# Fitting a minibinder to a cyclic nucleotide-binding domain

The starting design is a 71-residue minibinder that lays two helices against a cyclic nucleotide-binding domain-containing protein from Anaerolineae. All structures and binding effects here come from prediction, not laboratory measurement.

Target: MAEIKDFLRQVEMFIGLSEAMLDEVAHLCQAVDYEADRIIVERNSPPAQLYLVQEGTVEIMTSSPGESSEVEPVVVTLGKGQSFGEMGLVDNGLRSATVKAITPTRLMAIDCARLRSLCETNTDLGYQVMRNIAADLSFKLRNRNLI

Starting design: DEDEIEDDDDDEDREEERESYIERLISYIEKLLKELKNSNDKDDKKKAFRQLFKVIKKLKQFIKEFFFDIF

Predicted starting complex, target first:
């Protein structure tokens, strides 16, 4: 619990959460381990969980693994403290990319429905989480130099 | 018949309108975040949560189209 909370403080989505709020989020976390080269999220699958990288490295790929045989375009690699799948809090659309473990990887998985319910029942927590997601999205868009 | 009017100039304008729309959504988010720093009202925070939720959903769908830019 304390180790999980220390990790959650490093996650941008949870910046500014109080100790009590981090406790509530930590109770939603489930540790999941993947060996290298394992698929964690498949493109076009329904969103169920979001993930926080606690150890290891994952890559996000825009092409379906079933179609590519020789070259897989790599879009992004993520490491400790970064997250993926968080848009499942906001958008019920299918996953837009495949995520694969590159190294042995430990993730904290959080059920999107449970976190969303927590955000709706704990107003201060929900505001802060949504604010952090909005700020991260805004920052990515401005730095993407959208044309 | 069709409208291949002289919209060559307007191609840049349409790109600017799209960029302007994204910029307005971003600015709206930033305005909300700024206004809510000054509020302690729980009802205001619930309203802001819903507003942010909707704008993020719009931006995410817009970004998703761009990310399919193997463009």
């Amino acid at each position: 619990m304390a180790e999980i909370k220390d990790f959650l403080r490093q996650v941008e989505m949870f910046i500014g959460l109080s100790e009590a709020m981090l406790d509530e989020v930590a109770h939603l976390c489930q540790a999941v381990d993947y060996e290298a080269d394992r698929i964690i999220v498949e493109r076009n699958s329904p969103p169920a969980q979001l993930y926080l990288v606690q150890e290891g490295t994952v890559e996000i790929m825009t092409s379906s693994p079933g179609e590519s045989s020789e070259v897989e375009p790599v879009v992004v690699t993520l490491g400790k403290g970064q997250s993926f799948g968080e848009m499942g809090l906001v958008d019920n659309g299918l996953r837009s990319a495949t995520v694969k473990a590159i190294t042995p990887t430990r993730l904290m998985a959080i059920d999107c429905a449970r976190l969303r319910s927590l955000c709706e029942t704990n107003t201060d927590l929900g505001y802060q989480v949504m604010r952090n997601i909005a700020a991260d999205l805004s920052f990515k868009l401005r730095n993407r130099n959208l044309i | 018949d069709e409208d291949e009017i002289e919209d060559d100039d307007d191609d840049e304008d349409r790109e600017e309108e799209r960029e302007s729309y994204i910029e307005r959504l971003i600015s709206y988010i930033e305005k909300l975040l700024k206004e809510l720093k000054n509020s302690n009202d729980k009802d205001d925070k619930k309203k802001a949560f819903r507003q942010l939720f909707k704008v993020i959903k719009k931006l995410k769908q817009f970004i998703k189209e761009f990310f399919f830019d193997i463009f």

In the first helix, binder I22, I26, I29, L33 and L36 run along the target from L141 back to Y127. In the second, binder F49, L52, F53, I56, L59 and I63 cover a hydrophobic surface including target V90, M130, L137 and L141. Salt bridges join binder E30 to target R142 and binder K45 to target D124.

Every mutation is made in the binder, on the current lead, meaning the best design so far.

## Variant 1

Problem: Do I22Y, L33V and I70T help or hurt?

Solution: They hurt predicted binding and are dropped. Binder I22 lies against target L141, binder L33 against target R131, and loop residue I70 grazes target T62. The variant cannot be placed reliably. A bulky tyrosine may crowd one end of the first helix while valine leaves a gap further along, but the effects cannot be separated.

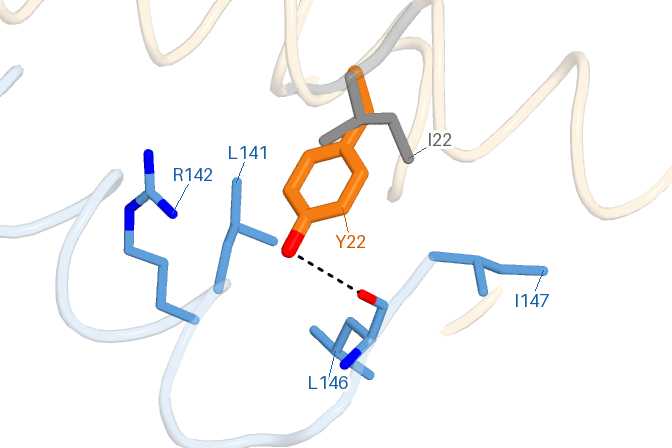
I22Y near target L141, R142, L146 and I147, with the old side chain gray, the new one orange and target residues blue. Dashes in these pictures mark polar contacts in a single prediction; only those that persist from model to model count as bonds in the text.

## Variant 2

Problem: What is the binding verdict on E19A with F67Y?

Solution: Indifferent: no real change is predicted, so the lead stands. Neither glutamate nor alanine at binder position 19 holds a target contact, and tyrosine at 67 loses phenylalanine's faint touch on target R144. The binder shifts, its F53 gaining target M130 as its I56 loses target V90, perhaps an even trade.

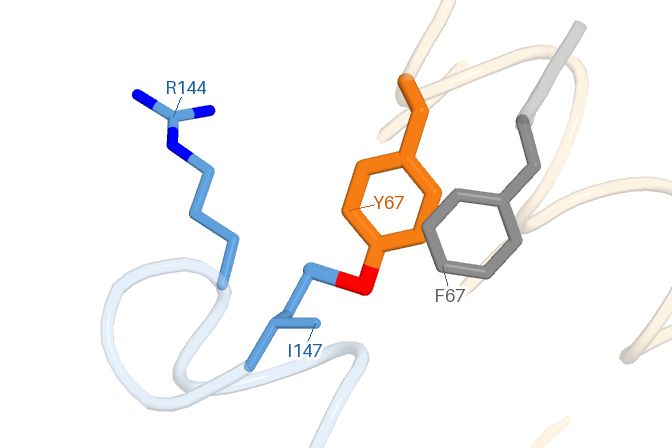
F67Y with target R144 and I147.

## Variant 3

Problem: Do E19M and K45Y push affinity up or down?

Solution: Neither direction, the prediction suggests, and neither is kept. Binder Y45 gives up lysine's salt bridge to target D124, but hydrogen-bonds to the backbone of target C119 and rests on T123. Binder M19 only brushes target R144. As the pose shifts, the new contacts may simply offset the lost charge pair.

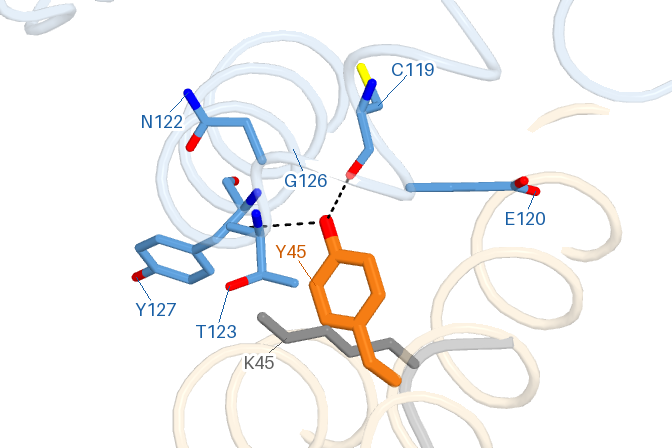
K45Y near target C119, T123 and Y127, with the old binder laid onto the new pose.

## Variant 4

Problem: How do I29V, K42R and L59H affect the thermodynamic favourability of binding?

Solution: It goes down in the model, and the variant is discarded. Binder I29 contacts target A134, binder K42 skims target T123, and binder L59 sits against target L137 and L141. No dependable pose emerges. Polar histidine between those leucines is a plausible cause, though shortening I29 could also matter.

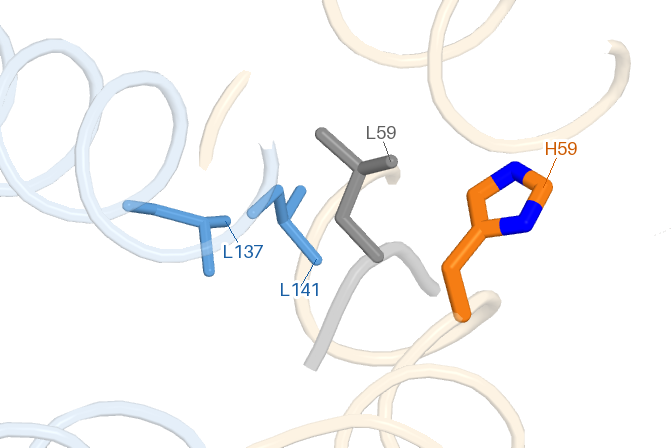
L59H beside target L137 and L141.

## Variant 5

Problem: Do F49N, L52Y and K64V make the binder bind better?

Solution: No, it is predicted to bind worse, so the lead stays. Binder F49 spans target C119, E120, G126 and M130, binder L52 also meets M130, and binder K64 is peripheral. The variant's placement is uncertain. Asparagine may strip away hydrophobic cover while tyrosine crowds the methionine.

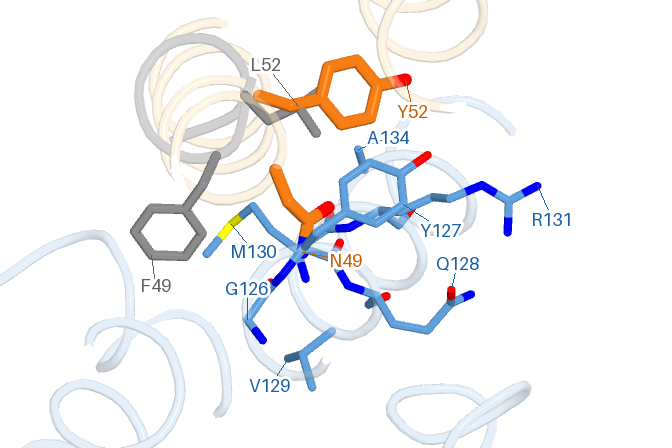
F49N and L52Y near target G126, Y127 and M130, with the variant laid onto the earlier design's pose.

## Variant 6

Problem: Do L59E and I63P help or hurt?

Solution: They hurt, according to the prediction, and are set aside. Both original side chains cover target L137 and L141, and the variant finds no trustworthy binding position. Glutamate brings charge to a greasy patch, while proline tends to break helices. Either could suffice.

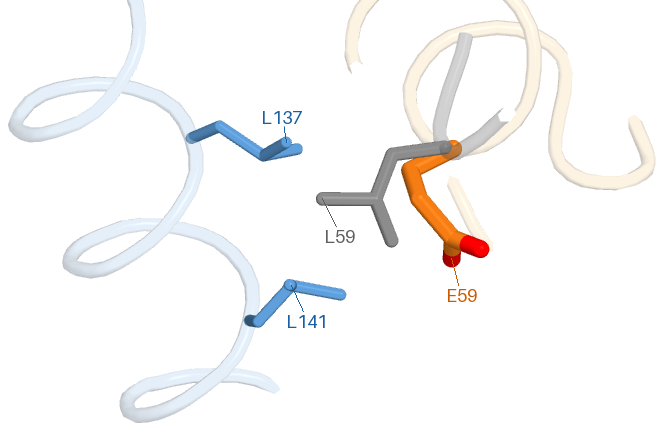
L59E beside target L137 and L141.

## Variant 7

Problem: What is the verdict on I26M with K60Y?

Solution: Favorable: stronger binding is predicted, and this becomes the current lead. Binder M26 keeps target S138 and L141 but releases R142. Binder Y60 meets target M87 as lysine does, though a ring probably suits that nonpolar neighbour better. The pose shifts, bringing binder E23, K37 and F53 against target I147, Y127 and M130 respectively, while binder I56 leaves target A134. Neither mutation can claim the gain alone.

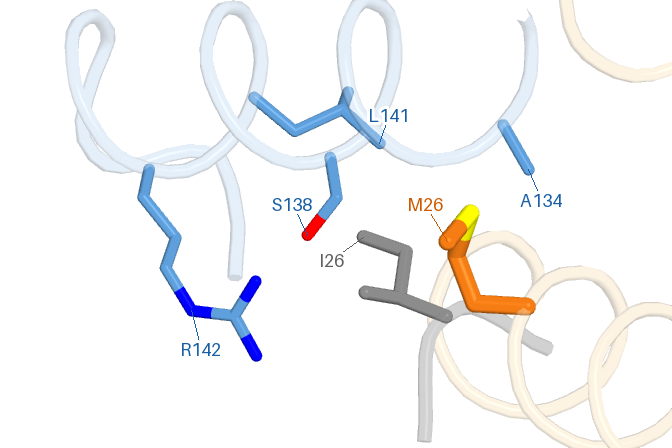
I26M among target A134, S138, L141 and R142.

## Variant 8

Problem: Which way do K45R and E65Y move affinity?

Solution: Neither way, as modelled, so the lead is unchanged. Binder K45 now just rests on target T123. Arginine hydrogen-bonds to that residue's side chain and backbone and forms a salt bridge with target D124. Binder position 65 stays free of the target, and binder L59 loses target L137. Extra polar bonds evidently do not guarantee a gain.

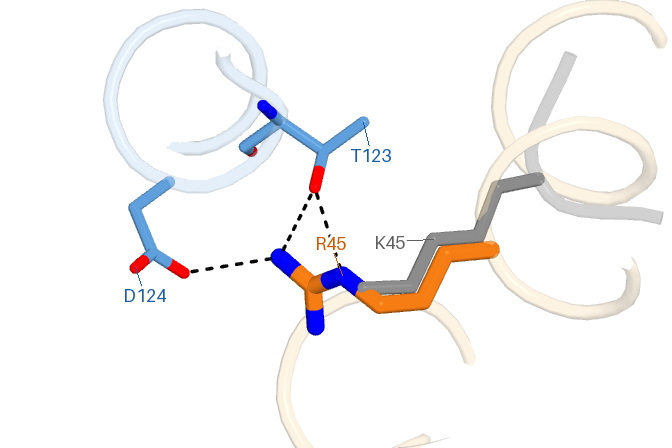
K45R with target T123 and D124.

## Variant 9

Problem: What do I29F, E30Y and K45R do to the favourability of binding?

Solution: Its computed value falls sharply, and the variant is rejected. In the lead, binder I29 only just reaches target A134, binder E30 has no lasting partner, and binder K45 meets target T123. The variant has no reliable pose. Since K45R is tolerated in variant 8, suspicion falls on the new rings, which may crowd the first helix off the target.

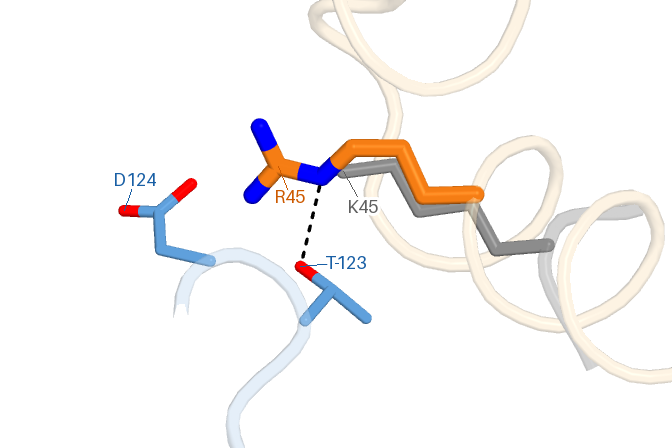
K45R near target T123 and D124.

## Variant 10

Problem: Does pairing E30Y with F67W improve binding?

Solution: Yes, predicted binding goes up, giving a new lead. Two positions without stable partners acquire them: binder Y30 lies on target A134, and binder W67 on target L146. Both plausibly bury nonpolar surface. Binder D69 also gains target V75, while binder L59 and F68 lose target L137 and S63. Tolerance of Y30 here points to I29F, alone or in combination, as variant 9's likely problem.

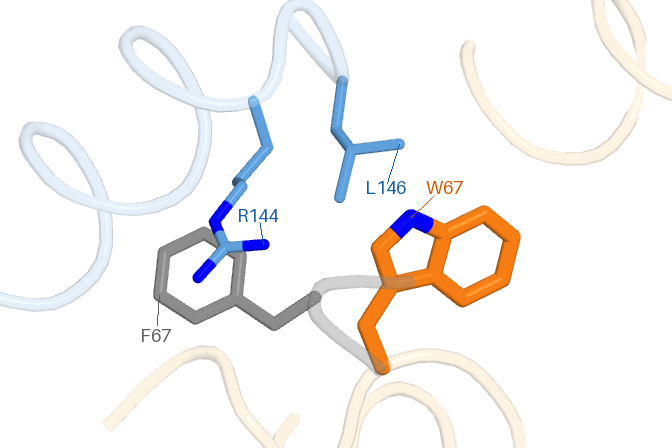
F67W with target R144 and L146.

## Variant 11

Problem: Do K37M and D69Q help or hurt?

Solution: They hurt the expected binding and are not kept. Methionine at binder position 37 preserves the contact with target Y127. Binder D69, however, touches target V75 and holds R144 through a salt bridge and a backbone hydrogen bond. Neutral glutamine loses these and merely grazes target P65, making it the likelier cause.

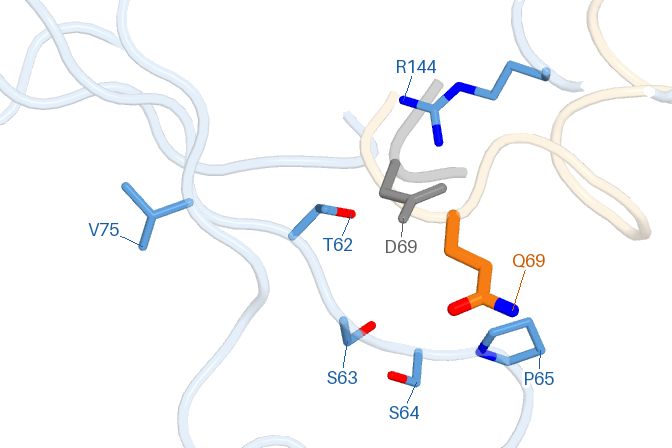
D69Q near target P65, V75 and R144.

## Variant 12

Problem: What is the verdict on E23K, K45R and W67F?

Solution: Favorable: modelled binding strengthens, and all three enter the lead. Binder R45 retains lysine's contacts with target T123 and D124 and adds hydrogen bonds to T123. Binder K23 keeps target I147, and the restored F67 keeps target L146. Binder K64 gains a hydrogen bond to the backbone of target L94, while binder F53 and D69 lose target M130 and V75. Arginine may contribute, but variant 8 cautions against crediting it alone.

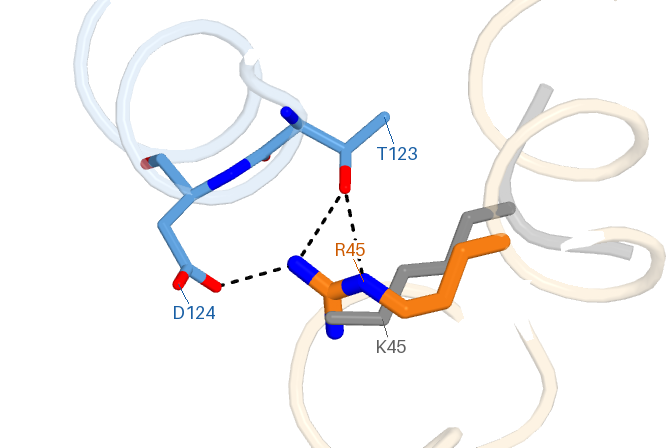
K45R alongside target T123 and D124.

## Variant 13

Problem: Do F49L and K64Q send affinity up or down?

Solution: Up, by prediction, and this becomes the lead. Binder L49 retains target C119, E120 and G126 but releases M130. Binder F53 regains that methionine, and binder I56 moves from it to target I133. Binder Q64 forfeits lysine's salt bridge to target D91 and hydrogen bond to L94. Smaller leucine may let the helix settle better while staying hydrophobic, although neither mutation is tested alone.

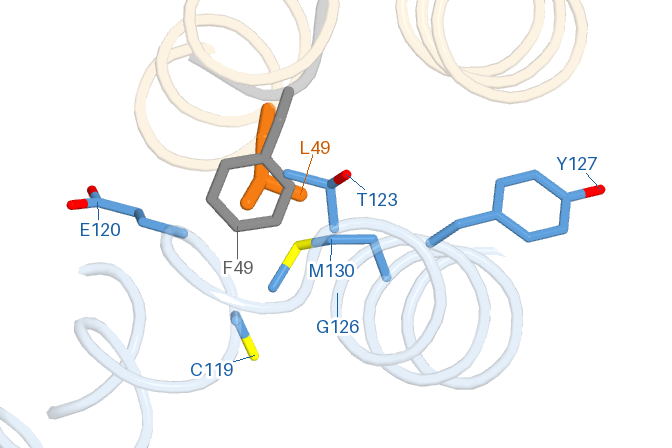
F49L among target C119, E120, G126 and M130.

## Variant 14

Problem: How is the favourability of binding affected by D13E and E19I?

Solution: It is essentially unaffected in the model, so neither carries forward. Binder position 13 makes no lasting target contact, and isoleucine at 19 touches target L146 just as glutamate does. Binder Y60 gains a hydrogen bond to target S96, without evident benefit. Position 19 appears permissive, given variants 2 and 3.

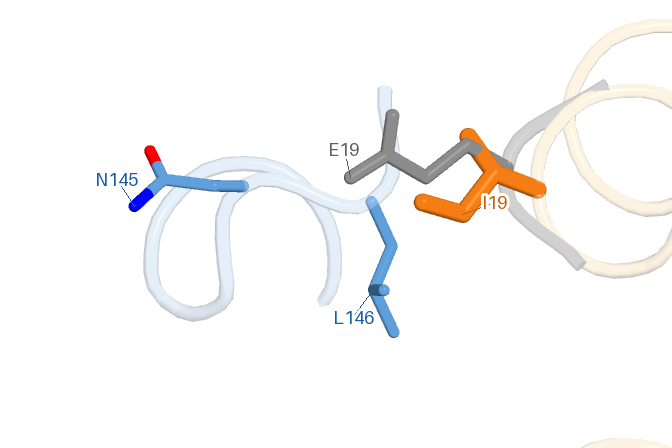
E19I beside target N145 and L146.

## Variant 15

Problem: Does the binder bind better with K23S and Y30W?

Solution: No, predicted binding stays about the same, and the lead holds. Binder W30 lies more fully on target A134 and A135, which tyrosine now only skims. Short S23 largely loses target I147, which binder I22 picks up. The gains and losses may cancel.

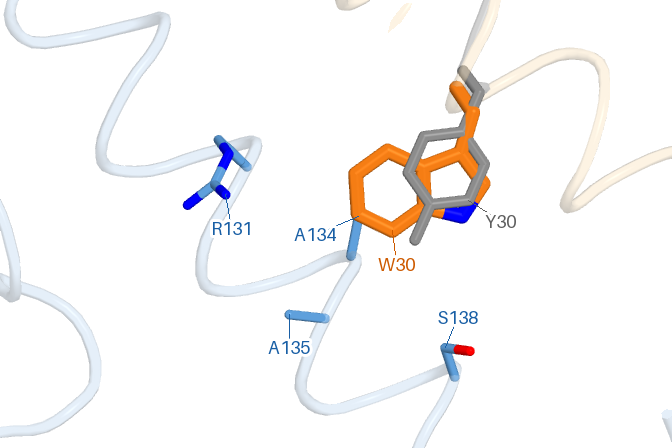
Y30W near target R131, A134, A135 and S138.

## Variant 16

Problem: Do Q61N and I70Y help or hurt?

Solution: Neither, as far as the prediction shows, and both are left out. Shorter asparagine at binder position 61 loses the hydrogen bond to target D91. Tyrosine at 70 exchanges target L141 and R144 for V76. The contacts do not clearly explain why these losses cost so little.

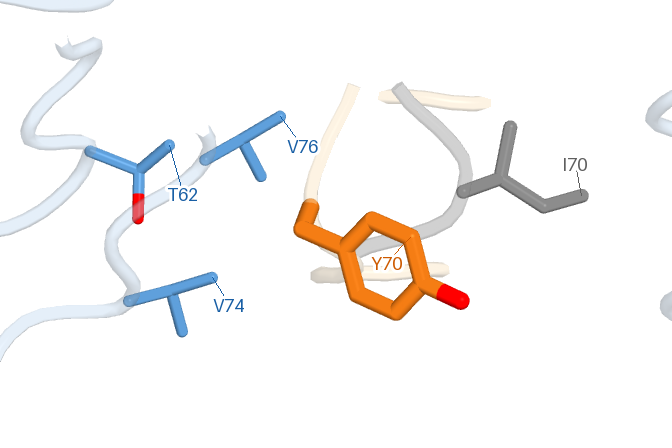
I70Y near target T62, V74 and V76, with the old binder laid onto the new pose.

## What this target wants

The best design is variant 13, carrying E23K, I26M, E30Y, K45R, F49L, K60Y and K64Q. It is predicted to bind far better than the start, with a confidently modelled interface.

Final design: DEDEIEDDDDDEDREEERESYIKRLMSYIYKLLKELKNSNDKDDRKKALRQLFKVIKKLYQFIQEFFFDIF

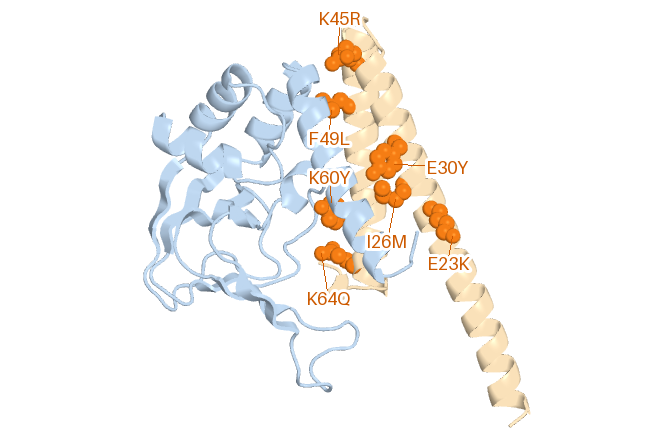
The final complex, with the target pale blue, the binder pale orange and side chains that differ from the start as orange spheres.

The predictions favor a broad hydrophobic face. Binder I22, M26 and I63 cover target L141, while binder L33 and L36 cover target Y127. Binder L49 fits beside target C119 and G126, and binder L52, F53, I56 and Y60 spread across target M130, I133, V90 and M87. Moderate nonpolar side chains suit most of these sites, with rings at 53 and 60. Aromatics are also accommodated at binder positions 30 and 67.

Around that face, the predictions favor matched charges: binder R45 by target T123 and D124, and binder D69 by target R144. Binder positions 13, 19 and 65 appear forgiving.

The changes to avoid, all inferred from combined mutations, are polar or charged residues at binder positions 49 and 59, large rings at 22, 29 and 52, proline in the second helix, and loss of the negative charge at 69.